Fitting a minibinder to a DinB-like domain

A tyrosine on a short strand is the landmark of this site on a DinB-like domain-containing protein from a Chloroflexota bacterium. Prolines flank it, leucines and valines lie nearby, and neighbouring helices contribute a tryptophan, a second tyrosine and some charged side chains.

The target sequence, which may be one domain of the protein, is: MSTKTDSIAALEKARKAIDDAFAPMPDSALAYLKPGDDYAIGGIVIHLIQSLDGYIATLEALGQAGYRDTEGPAEDESVVEGQLAHARLGLAPAERKSTFAEMAAKQQQLGRLAAKANDDEYARLVGVSYPGDDVPYPTSVALVLQWMTEHFTEHVPHARQLFAEWQTAR

The starting design, a minibinder of 69 residues, is: SEEKEEAKAELLRLYGPFNATNGEGQSEEAKAALKRAPATFLELPGDDEDDKALLAEIATSFHKNVLRK

Predicted starting complex, target first:
Amino acid sequence: MSTKTDSIAALEKARKAIDDAFAPMPDSALAYLKPGDDYAIGGIVIHLIQSLDGYIATLEALGQAGYRDTEGPAEDESVVEGQLAHARLGLAPAERKSTFAEMAAKQQQLGRLAAKANDDEYARLVGVSYPGDDVPYPTSVALVLQWMTEHFTEHVPHARQLFAEWQTAR
Amino acid sequence: SEEKEEAKAELLRLYGPFNATNGEGQSEEAKAALKRAPATFLELPGDDEDDKALLAEIATSFHKNVLRK
Repeated sequence: MSTKTDSIAALEKARKAIDDAFAPMPDSALAYLKPGDDYAIGGIVIHLIQSLDGYIATLEALGQAGYRDTEGPAEDESVVEGQLAHARLGLAPAERKSTFAEMAAKQQQLGRLAAKANDDEYARLVGVSYPGDDVPYPTSVALVLQWMTEHFTEHVPHARQLFAEWQTAR
Repeated sequence: SEEKEEAKAELLRLYGPFNATNGEGQSEEAKAALKRAPATFLELPGDDEDDKALLAEIATSFHKNVLRK
């Protein structure tokens, strides 16, 4: 089991791997929507920010409950719809810098929230109940960091594959 | 305890087919059962580290393949 410090560092490293995957992409690639996909290449970043928002809200709820069983965050349907619509369009050139800065800031915020838990609280597996679902879902601060780290890591080859496809299709 | 071993066996029974396909083709009933079973197991007394690791694995797989998608 990784220490809390190691896991926070791994989260940041995974986020930076997304930065690295996008670095060679010209602005014009970020609006490419592969037929049949739900979001454009730049929409991957919007999707990752949406995940960060959910995980941040989860850690805030856990901390407020004293890292005991609690209710998870509710989603605002209109906000989710707006994020999905934006992700389908990807990123305009003017949005690129600020969107990546937002992702970095939120990744760092998630790390700071995880750091607030002491070692027992960090590893404690508790039930989190989401609105519309009465069954508690096993969650810990450690798992939230693991899930977001894996989410960043998973999208690295995804972004690189889509960029290669865009280069071929143009 | 015997109750916890039965809950663990049920959890593994549900998880096996789910894990084999990363959740593809699983009915809504099967997914609901796999979502519910870890919570039931968590409520039973016990502090076995191998059991906690199993719960974390199943929760992670379900989260990745059902909830996060």

Every structure here is a computational estimate, as is every rise, fall or tie in binding, and none has been measured.

The landmark is the target's Y137. The binder meets it and its surroundings with helices 2 and 3 and the loop that follows. Each step makes one or more replacements in the incumbent, the best design so far, and is judged against it.

What happens with A to E at position 30? This alanine in the binder's helix 2 has no lasting contact with the target. Computed binding goes down, and the variant cannot be placed on the target with confidence. The contacts offer no explanation, though a charged side chain might disturb the binder's own packing.

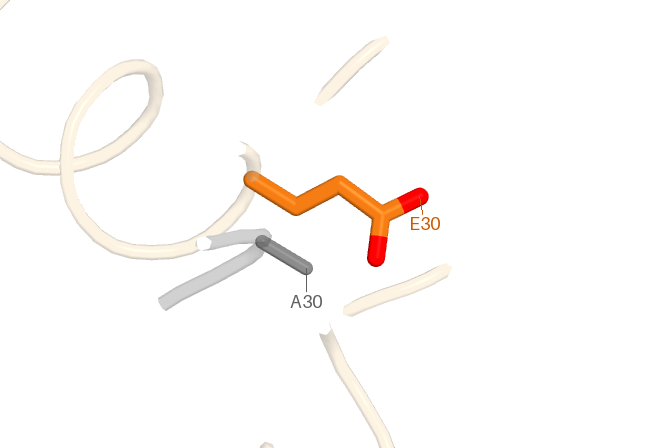
A to E at binder position 30, with no target residue near enough to draw; close-ups show the old side chain in gray, the new one in orange and target residues in blue. These views use one predicted model apiece and draw its polar contacts as dashes; the text follows the consensus of the predictions, so the two can differ.

How does the binder take L to A at position 42 together with A to L at position 59? L42, in helix 2, rests on the target's L125 and V126. A59, in helix 3, lies against the target's Y137 and has a backbone hydrogen bond with it. The result is a poorer predicted binder with no reliable pose. Trimming the leucine may give up hydrophobic contact, and enlarging the alanine may crowd Y137, but this step cannot separate the two.

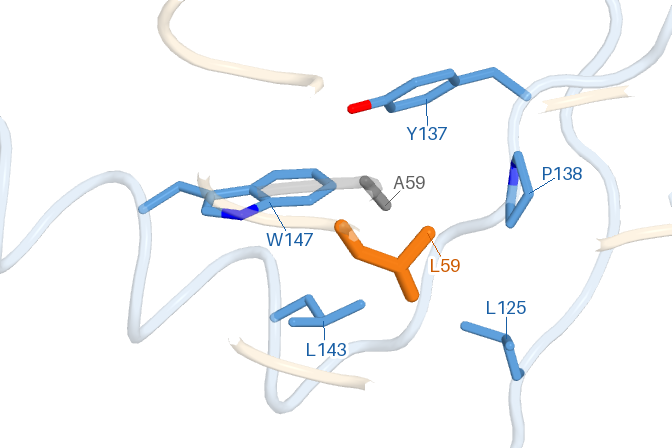
A to L at binder position 59, with the target's L125, Y137, P138, L143 and W147.

What about H to V at position 63? This histidine in helix 3 touches the target's Y55, Y137 and W147, with a hydrogen bond to Y55 and a backbone hydrogen bond with Y137. Computed binding stays about level, and the incumbent is kept. The valine touches only W147. Elsewhere, the binder's A39 picks up the target's V135, while its L67 leaves Y137. The histidine's hydrogen bonds seem to be worth less than they look, perhaps because burying a polar ring also costs it contact with water.

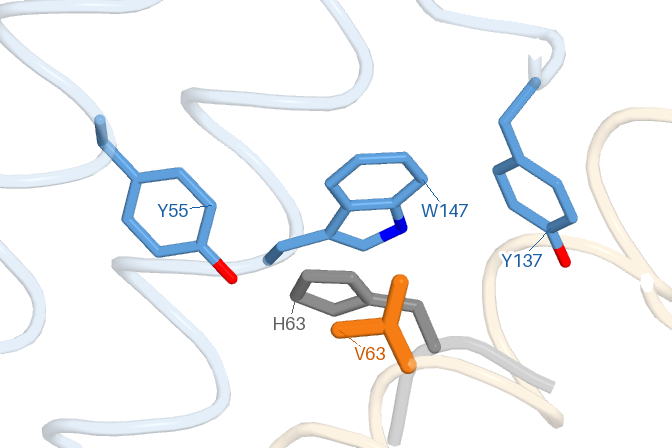
H to V at binder position 63, with the target's Y55, Y137 and W147.

Does it matter if the binder takes A to G at position 39? The alanine's methyl group, on helix 2, sits against the target's P136. Predicted binding falls, and the model settles on no clear arrangement. Glycine removes that small nonpolar contact and also makes a helix more flexible, so either effect could be responsible.

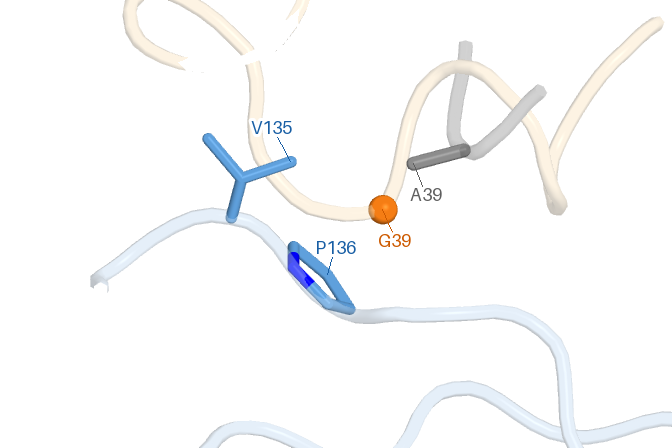
A to G at binder position 39, overlaid on the earlier design's pose, with the target's V135 and P136.

What comes of R to H at position 68? From the loop after helix 3, the binder's arginine forms a salt bridge with the target's E154, leans on H151 and hydrogen bonds to the backbone of W147. The variant is a poorer predicted binder, and its position on the target is uncertain. Histidine is shorter and usually neutral, so it probably cannot match the arginine's combination of reach and charge.

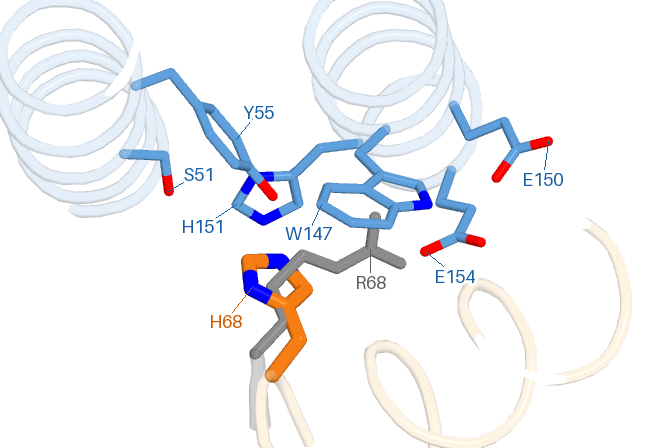
R to H at binder position 68, with the target's S51, Y55, W147, E150, H151 and E154.

And K to E at position 35? The binder's K35, in helix 2, pairs with the target's D133 in a salt bridge and also lies along Y137. Down goes computed binding, with no dependable pose to inspect. The likely cause is the reversed charge, which would set one carboxylate against another at D133.

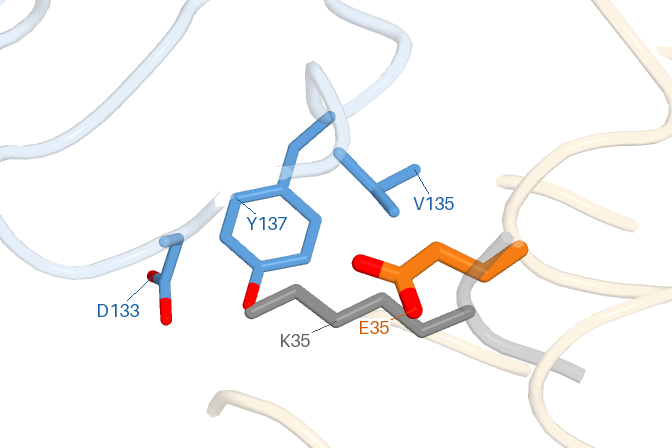
K to E at binder position 35, with the target's D133, V135 and Y137.

Where do P to E at position 38 and R to S at position 68 lead? The binder's P38, in helix 2, touches the target's P138, while R68 reaches W147, H151 and E154. This is a far poorer predicted binder, and no convincing complex emerges. Serine cannot form the salt bridge, and glutamate would bring a charge to a nonpolar ring. Both are plausible costs, but their shares are unknown.

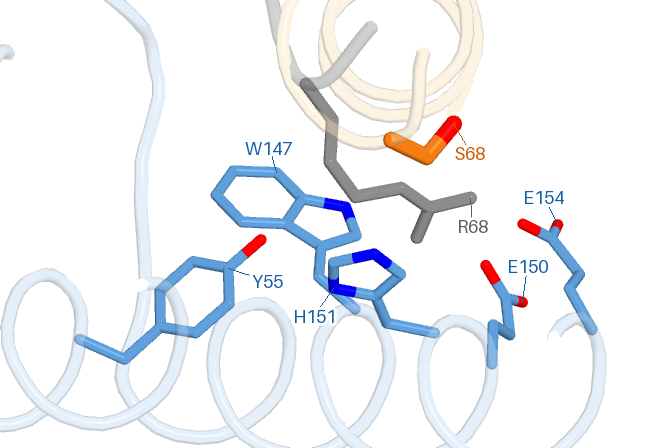
R to S at binder position 68, with the target's Y55, W147, E150, H151 and E154.

What does helix 3 make of L to W at position 55 with A to I at position 59? The binder's L55 meets the target's L125, and A59 sits against Y137. Computed binding drops, leaving the docking in doubt. Both new side chains are larger, and isoleucine branches close to the backbone, so crowding is a reasonable guess. Position 59 has now been enlarged in two unfavourable steps, though never on its own.

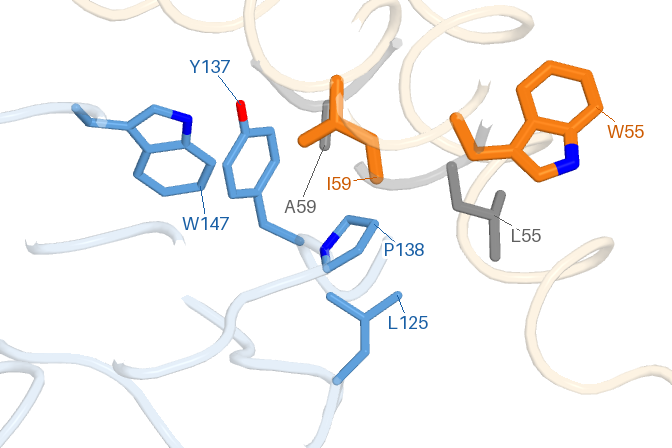
A to I at binder position 59 and L to W at position 55, with the target's L125, Y137, P138 and W147.

How do E to R at position 43 and A to E at position 56 fare? The binder's E43, in helix 2, has no steady partner on the target, and A56, in helix 3, touches the target's L143. The pair gives a better predicted binder, which becomes the incumbent. R43 only grazes the target's P136, while E56 spans L125 and L143. The binder's K52 also gains a hydrogen bond to the backbone of the target's A123. Glutamate's methylene groups can lie on leucines while its charged tip stays in water, which may help here, but neither replacement is tested alone.

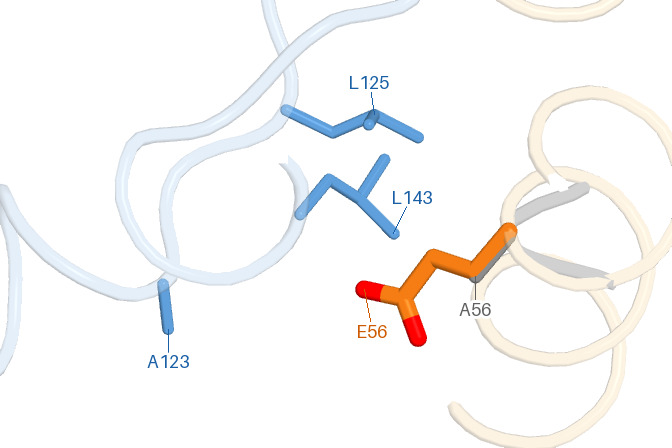
A to E at binder position 56, with the target's A123, L125 and L143.

What follows from E to K at position 57? This glutamate in the binder's helix 3 makes no persistent contact with the target. Computed binding goes down sharply, and the pose becomes unreliable. No direct contact accounts for that. The reversal might upset the balance of charge within the binder.

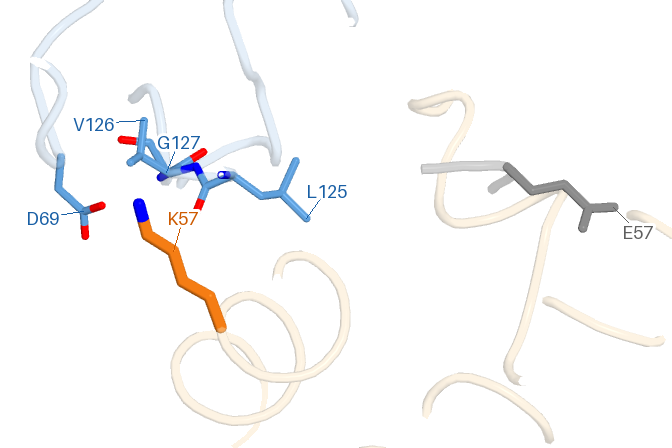
E to K at binder position 57, overlaid on the earlier design's pose, with the target's D69, L125, V126 and G127.

How does H to Y at position 63 compare? In the incumbent, the histidine nestles against the target's Y55 and W147, hydrogen bonding to Y55 and, through the backbone, with Y137. Tyrosine makes for a poorer predicted binder. It retains both hydrogen bonds but loses the close fit against Y55 and W147, although the binder's A59 now reaches the target's P138. Valine kept W147 without those bonds and held level, so packing on the tryptophan may be what counts most here.

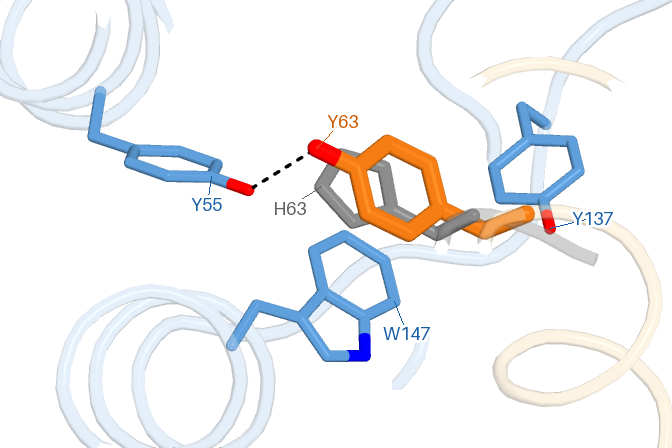
H to Y at binder position 63, with the target's Y55, Y137 and W147.

What is the effect of T to L at position 60 plus R to Y at position 68? The binder's T60, in helix 3, touches and hydrogen bonds to the target's W147, and R68 lies on H151 and pairs with E154. Computed binding declines. L60 spreads across the target's Q146, W147 and E150, and Y68 rests on E150 and H151, but the hydrogen bond and salt bridge are gone. Elsewhere the binder's K35 gains contact with Y137 and A39 with V135, while K52 slips off L125 and H63 loses its backbone bond with Y137. Broader packing apparently fails to repay the lost polar interactions, though the two replacements cannot be weighed separately.

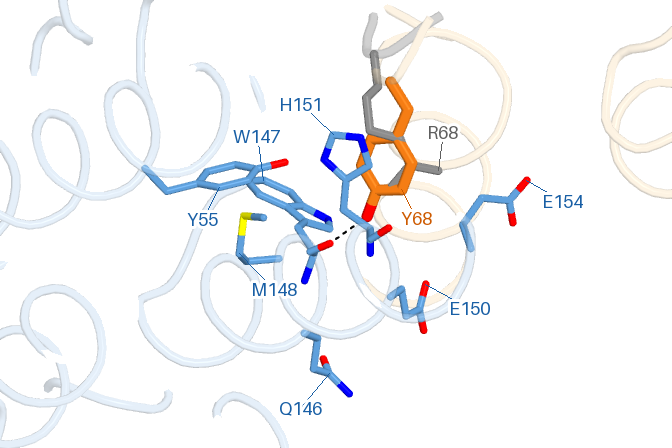
R to Y at binder position 68, with the target's Y55, Q146, W147, M148, E150, H151 and E154.

What does E to P at position 49 do? This is another glutamate of the binder's helix 3 with no regular target contact. Computed binding goes up by a large margin, and the variant takes over as the incumbent. The proline stays clear of the target too, yet the binder's A39 adds contact with the target's V135, and A59 with P138. Those contacts have also appeared in steps that brought no gain, so they are a weak explanation. Proline often suits the first turn of a helix, and it may steady the start of this one.

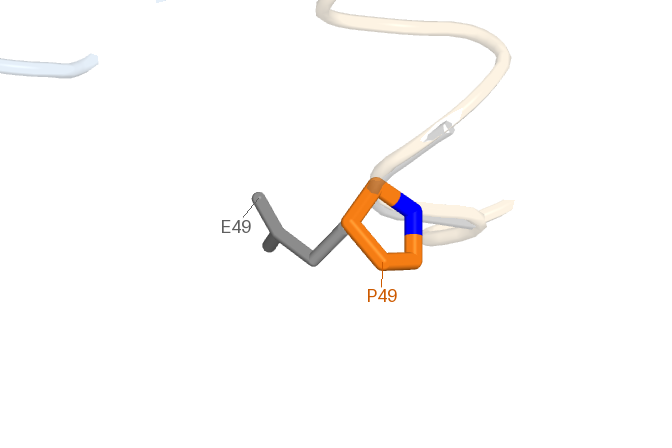
E to P at binder position 49, with no target residue near enough to draw.

How about A to G at position 39 combined with L to M at position 67? The binder's A39 now touches the target's V135 and P136, and L67, late in helix 3, lies on Y137. The outcome is a much poorer predicted binder whose placement cannot be trusted. Glycine was already unfavourable alone and probably contributes again. Whether the more flexible methionine adds to the loss is unresolved.

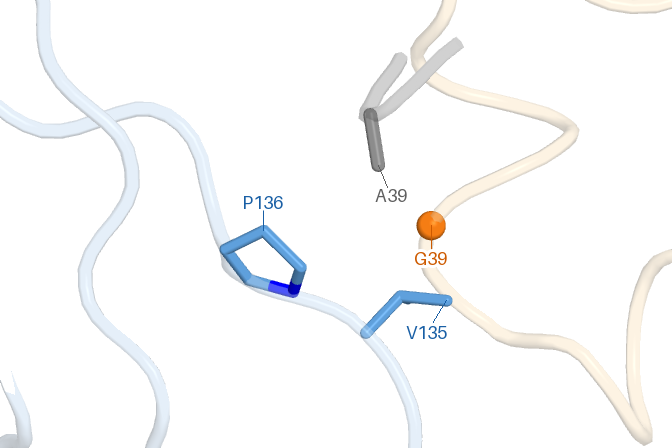
A to G at binder position 39, overlaid on the earlier design's pose, with the target's V135 and P136.

What results from E to R at position 56 alongside R to K at position 68? The binder's E56 covers the target's L125 and L143, while R68 engages H151, E154 and the backbone of W147. Predicted binding falls steeply, with no well-defined complex. Lysine keeps the positive charge but lacks arginine's flat, branched head for hydrogen bonding, and position 56 gains bulk and reverses its charge. Either replacement could be the main cause.

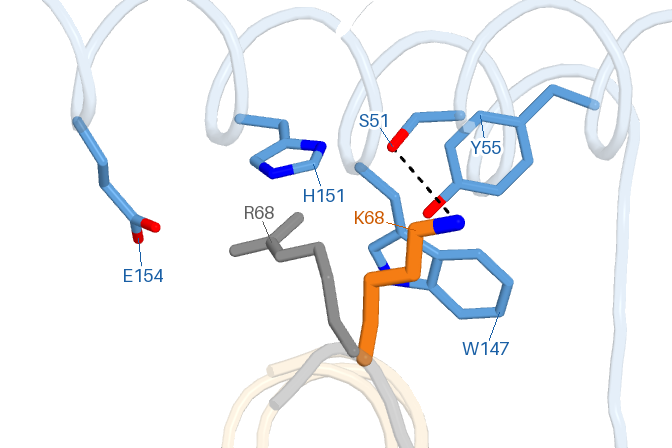
R to K at binder position 68, with the target's S51, Y55, W147, H151 and E154.

And what of P to M at position 38? The binder's proline, within helix 2, contacts only the target's P138. Methionine yields a far better predicted binder and is carried forward. It reaches both Y137 and P138, and the binder's L55 now meets P138 too, while A39 lets go of V135. A long nonpolar side chain probably covers these rings better, and removing proline may also relax the helix. The earlier glutamate here removed proline as well, but it was charged and came with the loss of R68.

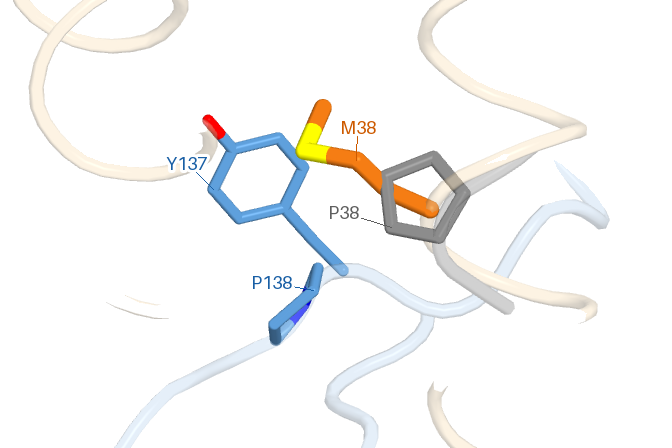
P to M at binder position 38, with the target's Y137 and P138.

That design is the best overall. It carries M38, R43, P49 and E56, has a confidently modelled interface, and is a far better predicted binder than the starting design.

Its sequence is: SEEKEEAKAELLRLYGPFNATNGEGQSEEAKAALKRAMATFLRLPGDDPDDKALLEEIATSFHKNVLRK

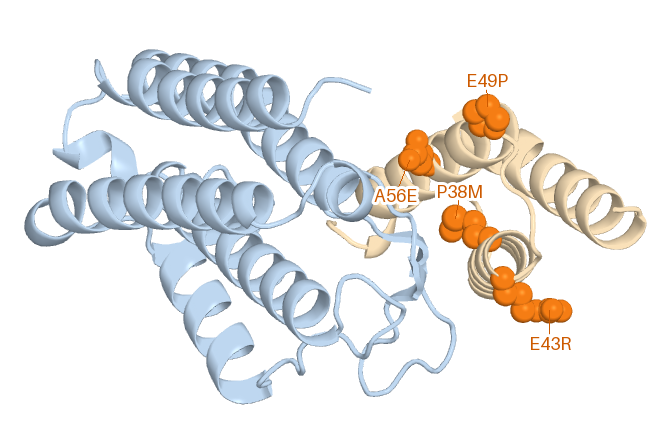
The whole final complex, with the target in pale blue, the binder in pale orange and the side chains that differ from the start as orange spheres.

The predictions favor nonpolar cover over the target's Y137, P138 and L125, supplied by the binder's M38, L42, L55, A59, F62 and L67. Methionine at position 38 is the clearest gain at the interface. Alanine looks the safer choice at 59, and glutamate at 56 lies across the target's L125 and L143, though the evidence for both comes from paired replacements. The target's W147 is met by the binder's T60 and H63, with valine about as good as histidine at 63 in the models and tyrosine poorer.

Around that centre, the predictions favor positive side chains facing the target's acids: the binder's K35 at D133, and R68, joined in the final model by K64, at E154. Every variant that gives up R68 is a poorer predicted binder, although only histidine is tried alone. Other things to avoid are a negative charge at 35 and glycine at 39, even though A39 is not a steady contact in the final model. Binder positions without steady target contacts matter too, as the models prefer alanine to glutamate at 30, glutamate to lysine at 57, and proline to glutamate at 49.